# Swaps in a minibinder against a DUF4364 family protein

The target is a DUF4364 family protein from Bacillota.

Target sequence: MIVNVEREPELSLYYLGSVLLKILKSKKVIPIDVLFQEIQNQLKRKIHVDFLYYALDWLFLLSLIKIEEGKVYYENKRTNSAQNQTF

Starting binder sequence: MFLYRLKAILRILRRQSSGRWKELFEYAEKIIDEAIKKGKVSGKLFIILDILEAYLEAVKENYKDIVPEELIEAFKDKINEFYEEILKNQ

Modelled complex:
């Protein structure tokens, strides 16, 4: 099945990226398989896992995350600095 | 080397895009491929950054209520990093 990502904005790098960042900022680190379940829960639909990997590559190249041993880490130093200390 | 990082971004954007944007990213990939082949950084690479900046503005307009400012700022920061890399290696 061919999916037209431009007509399905929930599957765009920008929308998926925004949802992923919200999850990652709250959890800081999450296994990829758990992240896949969580993003589908927030989208309220099933998606092909390839869309997750495309969005993760995008965030990685933007230096917003890193991926090690099947876990995704939030690493935006700009946002951490801008928020300063939470306590 | 930063050229490969810039090519990786262009490839992702080309694969996500269609129509005019896809053609612009294909053109940008040809510019970066020439630089990689020659092993030389030249001012032609600034054309790529102009394309990326225009694309960022289009993203801001088309997705302004969806895309968090953090993602926009990260993209802008990455473009600025490439500006500095081109100047440094020219």
């Amino acid at each position: 099945m061919i999916v037209n990502v431009e007509r399905e904005p929930e599957l765009s790098l920008y929308y998926l990226g925004s949802v992923l960042l919200k999850i990652l900022k709250s959890k800081k680190v999450i296994p990829i398989d758990v992240l896949f379940q969580e993003i589908q829960n927030q989208l309220k639909r099933k998606i092909h896992v390839d869309f997750l990997y495309y969005a993760l590559d995008w965030l990685f190249l933007l230096s917003l995350i890193k991926i090690e041993e099947g876990k995704v880490y939030y690493e935006n130093k700009r946002t951490n600095s801008a928020q300063n200390q939470t306590f | 080397m930063f050229l490969y990082r810039l090519k990786a971004i262009l490839r992702i954007l080309r694969r996500q895009s269609s129509g005019r944007w896809k053609e612009l990213f294909e053109y940008a990939e040809k510019i970066i491929d020439e630089a990689i082949k020659k092993g030389k950084v030249s001012g032609k690479l600034f054309i790529i950054l102009d394309i990326l900046e225009a694309y960022l503005e289009a993203v801001k307009e088309n997705y302004k209520d969806i895309v968090p400012e953090e993602l926009i700022e990260a993209f802008k920061d990455k473009i600025n990093e490439f500006y500095e890399e081109i100047l440094k290696n020219q």

All structures and outcomes below are computed predictions, and none has been checked by experiment.

## Mutant 1: E70M

E70M is predicted to be unfavorable for binding compared with the reference, meaning the best design so far, here the starting binder. On binder helix 4, E70 forms a salt bridge with target K25, hydrogen bonds to target Y74 and N76, and rests against target L64. Methionine still touches K25 and L64 but offers no charge and makes none of those bonds, which probably explains the loss. E70 stays.

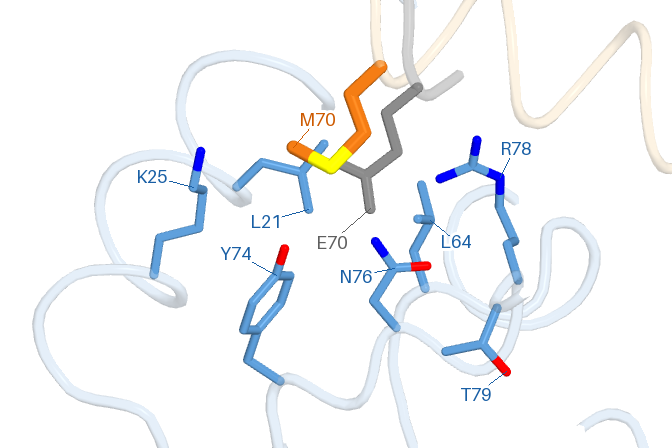
E70M, with the old side chain gray, the new one orange, and target residues including K25, L64, Y74 and N76 blue. These views use one predicted model apiece and draw its polar contacts as dashes; the text goes by what most predictions agree on, which may be fewer bonds.

## Mutant 2: I12Y

The predicted outcome of I12Y for target engagement is essentially no change. On binder helix 1, I12 lies against target L13, D57, W58 and L61. Tyrosine keeps all but D57 and adds a hydrogen bond to the backbone of target Y54. Binder A8, Q16 and Y55 lose some packing, perhaps offsetting that bond. The swap is not kept.

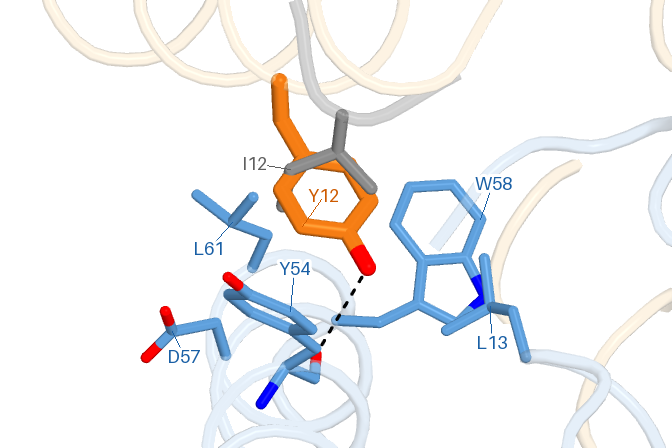
I12Y beside target L13, Y54, D57, W58 and L61.

## Mutant 3: I12L

With I12L, predicted affinity improves over the reference. Leucine keeps target D57 and W58 but gives up L13 and L61, while binder Q16 gains a hydrogen bond to target Y14. Leucine branches farther from the backbone than isoleucine and generally suits a helix better, which may matter more here than breadth of contact. I12L enters the reference.

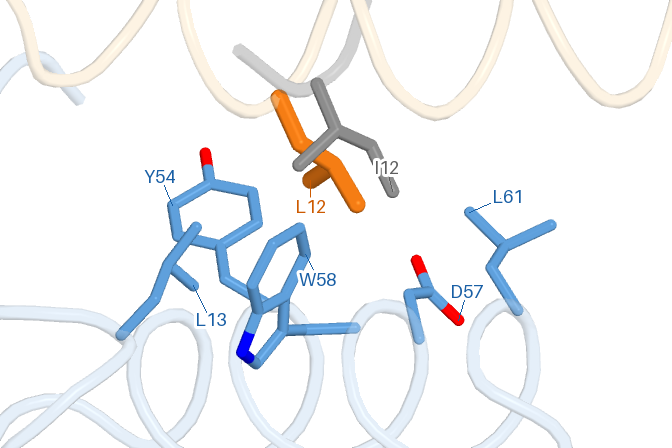
I12L beside target L13, Y54, D57, W58 and L61.

## Mutant 4: E70F

The sequence containing E70F is predicted to bind far more loosely. Phenylalanine settles against target L21 and L64, abandoning the glutamate's links to target K25, Y74 and N76. Binder Q16 also loses target V5 and Y14. Hydrophobic bulk appears to be a poor substitute for polar bonds at this site, and the reference stands.

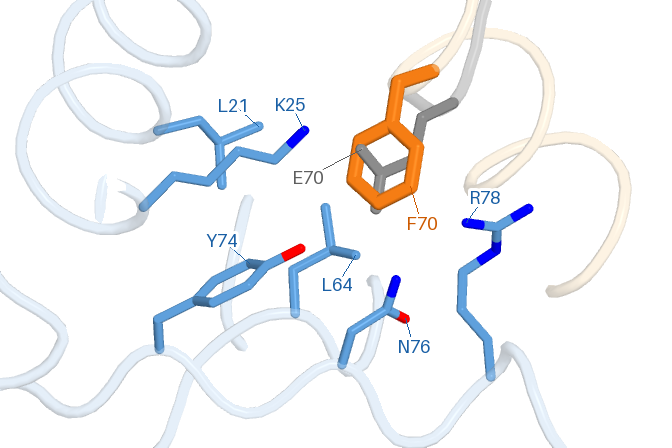
E70F among target L21, K25, L64, Y74 and N76.

## Mutant 5: E73M

E73M is predicted to be about neutral for binding. On binder helix 4, E73 forms a salt bridge with target R78, whereas methionine simply lies against that arginine. Binder Q16 loses its hydrogen bond to target Y14. Either packing compensates or this salt bridge contributes little. The reference keeps E73.

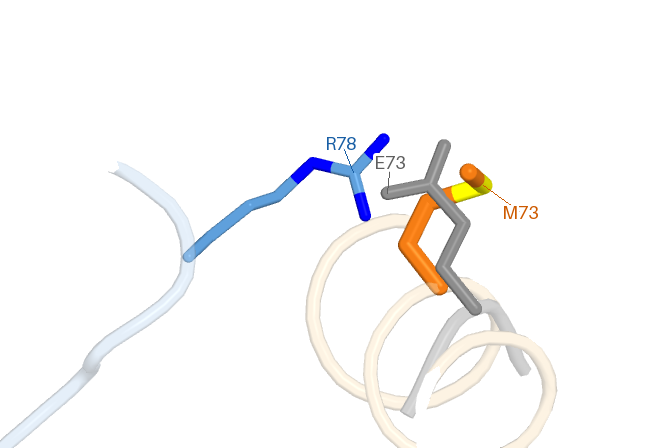
E73M next to target R78.

## Mutant 6: R15I+V67D+P68L+E70Y

The computed outcome of R15I+V67D+P68L+E70Y is a loss of engagement. Binder I15 touches target Y54, as the arginine does. In the loop before helix 4, D67 gives up valine's contact with target Y14, while L68 shifts from target S18 to Y14. Binder Y70 leans on target L21 and K25 without the glutamate's polar bonds. That is a plausible cause, although the swaps are not separated. None is kept.

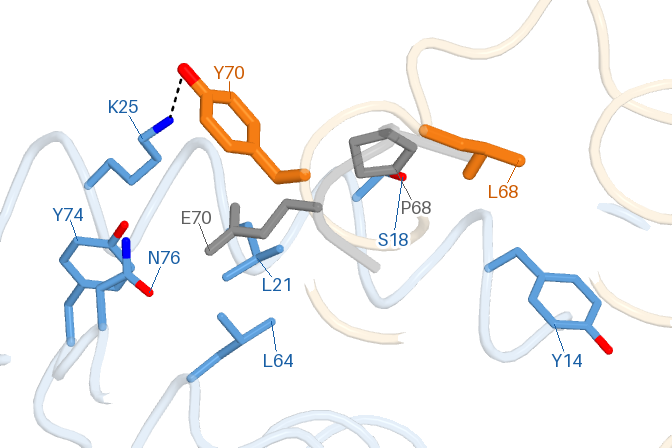
E70Y and P68L with target Y14, S18, L21 and K25.

## Mutant 7: L71M

Modelled affinity rises above the reference with L71M. On binder helix 4, leucine contacts target G17, L21, W58 and L62, while methionine lies against target Y14 and G17. Elsewhere, binder L12 gains target L13, and binder Q16 exchanges hydrogen bonds to target L13 and Y14 for one to the backbone of target P9. The flexible, unbranched methionine may let the interface settle more comfortably. The reference now carries I12L+L71M.

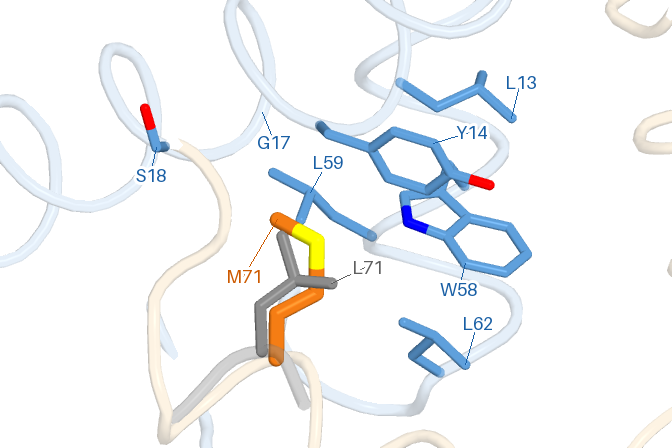
L71M among target Y14, G17, S18, W58 and L62.

## Mutant 8: R15K

The sequence containing R15K is expected to bind more loosely. At this helix 1 position, arginine only grazes target Y54, and lysine only grazes target V3 and Y54, so the direct contacts explain little. The cost may be indirect, since binder Q16 loses its hydrogen bonds to the backbone of target P9 and E10. R15 stays.

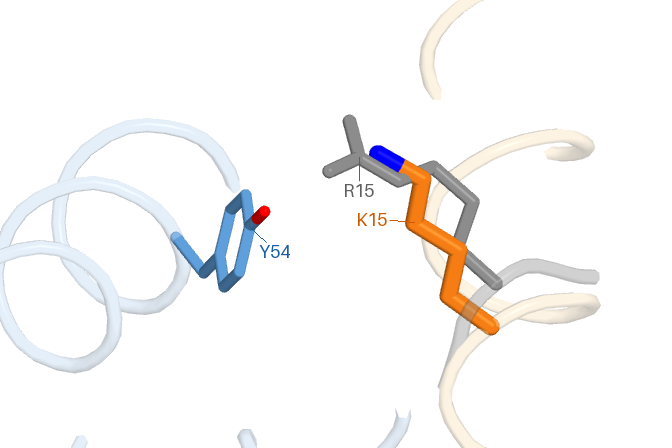
R15K next to target Y54.

## Mutant 9: L13M+Q16T+E70D+K78M

L13M+Q16T+E70D+K78M is predicted to be highly unfavorable for binding. In the reference, binder L13 touches target W58, binder Q16 bonds to target P9, E10 and S12, and binder K78 meets target L62 and S63. Aspartate preserves the charge of binder E70 but shortens its reach. The mutant cannot be placed reliably on the target, so its contacts are unknown and no single swap can be blamed. All are dropped.

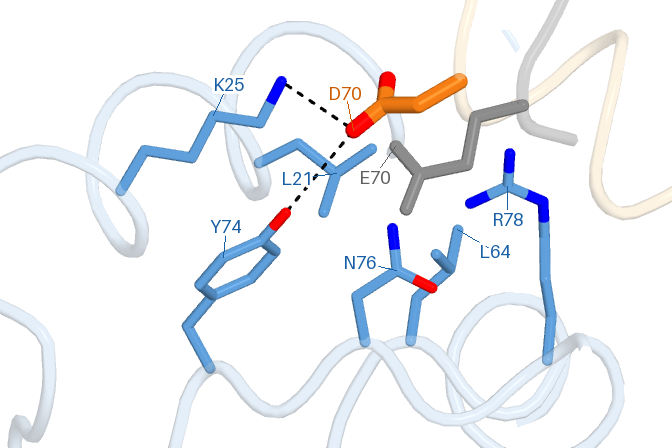
E70D with target K25, L64, Y74 and N76.

## Mutant 10: Y63Q+E70R+F75H+K78Y

For Y63Q+E70R+F75H+K78Y, the predicted outcome is a large loss of engagement. The swaps reverse the charge facing target K25 and replace the lysine bonded to target S63. They also put more polar groups where binder Y63 meets target L11 and Y14, and where binder F75 meets target W58 and L62. Any of these could hurt, but the modelled complex is too uncertain to show new contacts. The reference is unchanged.

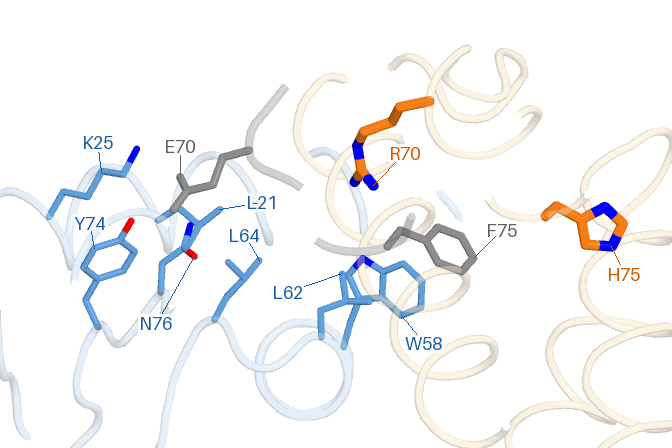
E70R and F75H laid onto the earlier design's pose, near target K25, W58, L62 and Y74.

## Mutant 11: I9M+Q16N+S42T+Y63L

Predicted affinity is roughly retained with I9M+Q16N+S42T+Y63L. On binder helix 1, M9 adds target W58 to the existing contact with L61. Binder N16 stays against target L13 and Y54 but lacks the glutamine's hydrogen bonds, and binder L63 keeps target Y14 while losing L11. Binder position 42 makes no lasting contact with either side chain. Gains and losses may cancel, and the set is not adopted.

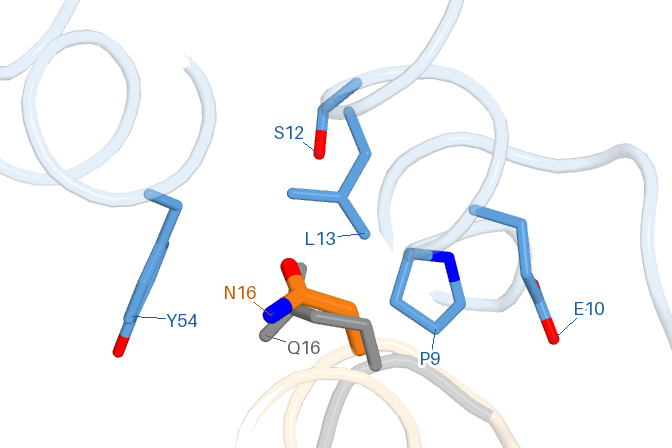
Q16N beside target P9, E10, S12, L13 and Y54.

## Mutant 12: E70R

The sequence containing E70R alone is predicted to hold the target more loosely. Arginine keeps target L64 and finds a hydrogen bond to the backbone of target K77, but forfeits target K25, Y74 and N76. It also brings a positive charge close to target R78. Lost bonds and repulsion probably both contribute, and E70 remains.

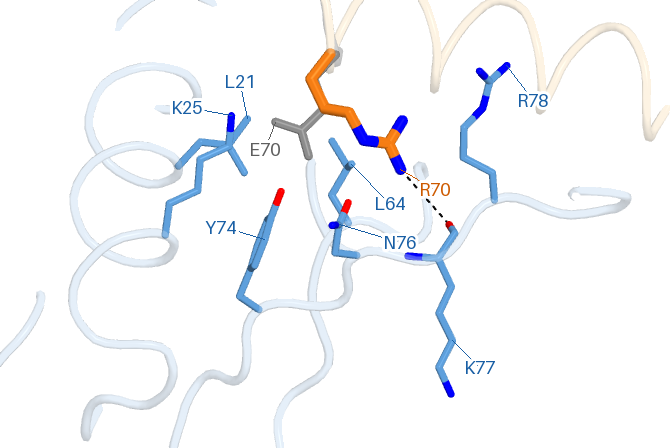
E70R among target K25, L64, K77 and R78.

## Mutant 13: I9L+Y55F+E70Q+K78L

I9L+Y55F+E70Q+K78L is computed to be strongly unfavorable for binding. Binder Q70 still bonds to target Y74 but loses K25 and N76. Binder F55 lacks the hydroxyl that bonds to target Y14, and binder L78 loses the bond to target S63. New contacts from binder L9 to target W58, and from binder R5 to target L61 and S63, apparently cannot repay these combined polar losses. The set is discarded.

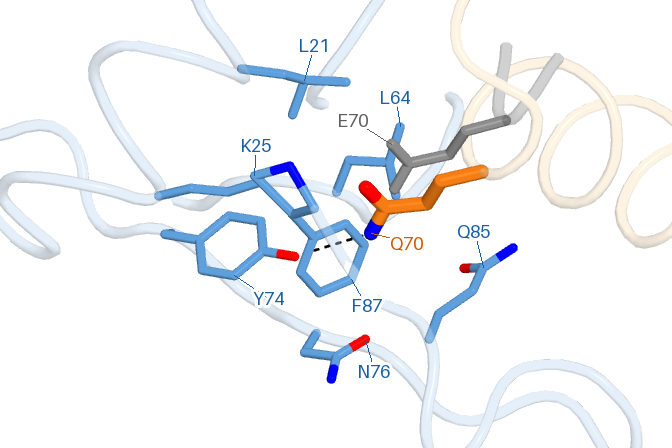
E70Q with target K25, L64, Y74 and N76.

## Mutant 14: L12I+R15M+Y63A+F75W

The modelled outcome of L12I+R15M+Y63A+F75W is a steep loss of engagement. Binder I12 and W75 keep their predecessors' partners, and M15 rests on target Y54. Alanine at binder position 63 no longer reaches target L11 or Y14, and binder Q16 loses its hydrogen bonds. Those losses, the reversal of I12L, or tryptophan's bulk against target W58 and L62 could each contribute. Nothing is carried forward.

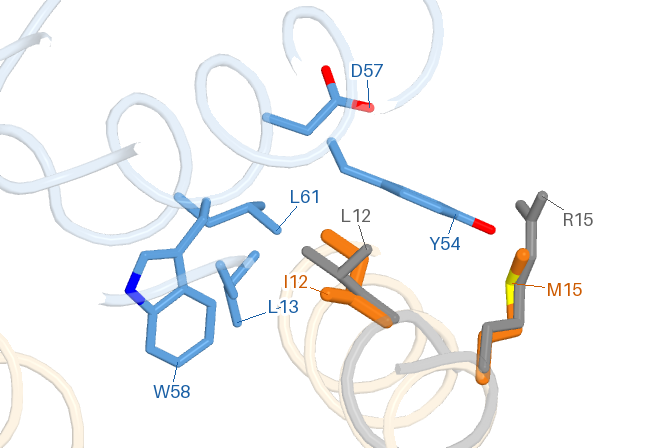
L12I and R15M beside target L13, Y54, D57 and W58.

## Mutant 15: R5K+I9M+Q16N+Y55H

Predicted affinity improves over the reference with R5K+I9M+Q16N+Y55H. Binder K5 brushes target L61, where arginine has no lasting contact, and M9 spans target W58 and L61. On helix 3, H55 preserves the tyrosine's hydrogen bond and packing with target Y14, although binder Y63 and I66 lose touch with that ring. Binder N16 releases target P9 but keeps the bonds to E10 and S12, and binder S17 and S18 now engage target E10 too.

I9M+Q16N also appears in the neutral mutant 11, so any benefit from that pair seems to depend on the accompanying swaps. The whole set enters the reference.

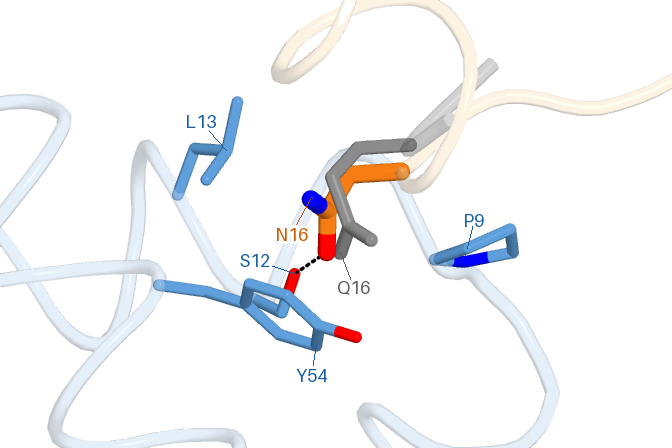
Q16N beside target P9, S12, L13 and Y54.

## Mutant 16: L12F+N16E+H55F+M71L

The sequence containing L12F+N16E+H55F+M71L is predicted to bind much more loosely. Binder F12 trades target L13 and Y54 for L61. Binder E16 loses the bonds to target E10 and S12, and its loop neighbours also release E10, possibly through repulsion between the glutamates. Binder F55 and L71 both leave target Y14, the former for target I2 and the latter for target L21 and L62. These effects cannot be separated, and the reference stands.

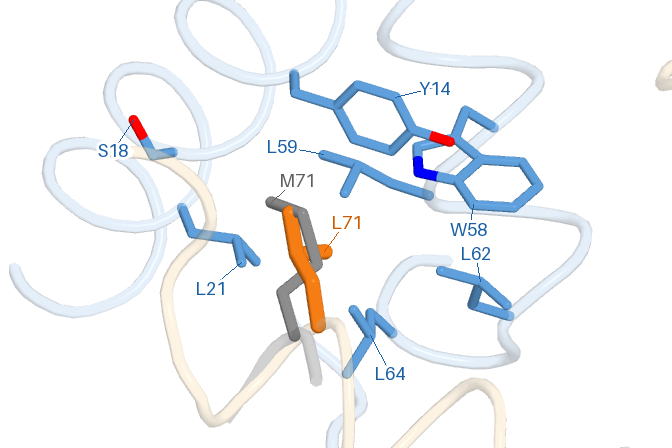
M71L among target Y14, S18, L21 and L62.

## Mutant 17: A58Y

A58Y is expected to be roughly neutral for binding. Neither alanine nor tyrosine at this helix 3 position makes sustained contact with the target, which probably explains why the ring is tolerated. Binder I66 loses target M1 at no evident cost. The swap is not kept.

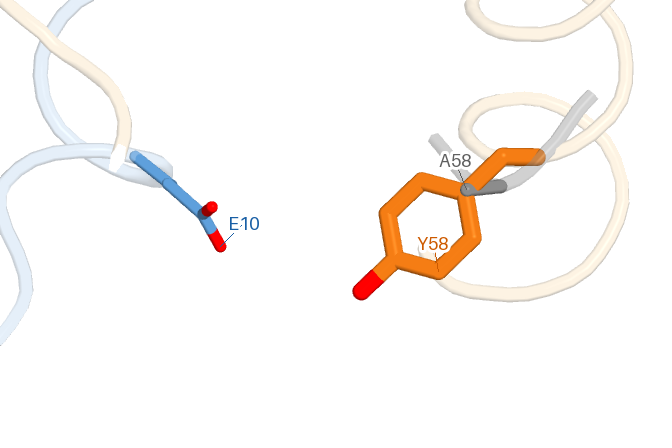
A58Y shown with target E10.

## The final design

The best design overall is mutant 15, which carries R5K+I9M+I12L+Q16N+Y55H+L71M relative to the start. It is predicted to bind far better than the starting binder, and its interface is modelled with confidence.

Final binder sequence: MFLYKLKAMLRLLRRNSSGRWKELFEYAEKIIDEAIKKGKVSGKLFIILDILEAHLEAVKENYKDIVPEEMIEAFKDKINEFYEEILKNQ

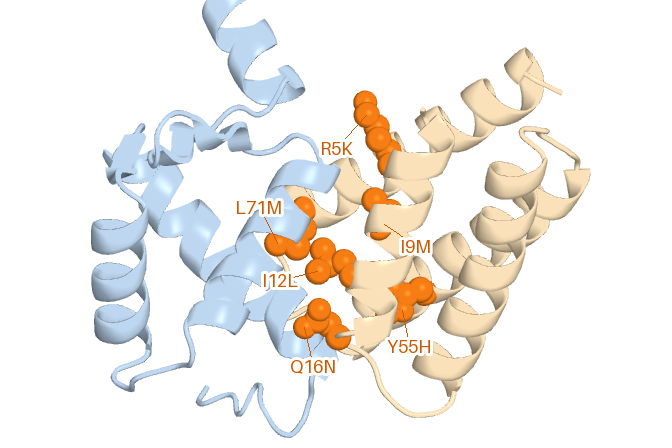
The final complex, with the target pale blue, the binder pale orange, and side chains that differ from the start as orange spheres.

## What this target wants from a binder

The predictions most clearly favor glutamate at binder position 70, pairing with target K25 and bonding to target Y74 and N76. Every mutant that replaces it fares worse, including the lone swaps to methionine, phenylalanine and arginine. The salt bridge from binder E73 to target R78, by contrast, appears replaceable.

Around target W58, L61 and L62, the favored binder side chains are hydrophobic: M9, L12, L13 and F75. Position 12 is the only one varied alone, and it prefers leucine to isoleucine or tyrosine. Nearby, binder K78 bonds to target S63, though its individual worth is unresolved.

At target Y14, the predictions favor methionine over leucine at binder position 71 and, less certainly, a hydrogen-bonding ring such as histidine or tyrosine at 55. An amide at binder position 16 suits the target's E10 to L13 stretch, and arginine does better than lysine at 15.

They disfavor trading the polar bonds of E70 for hydrophobic bulk, putting a positive charge there beside target R78, and stripping several interface hydrogen bonds at once.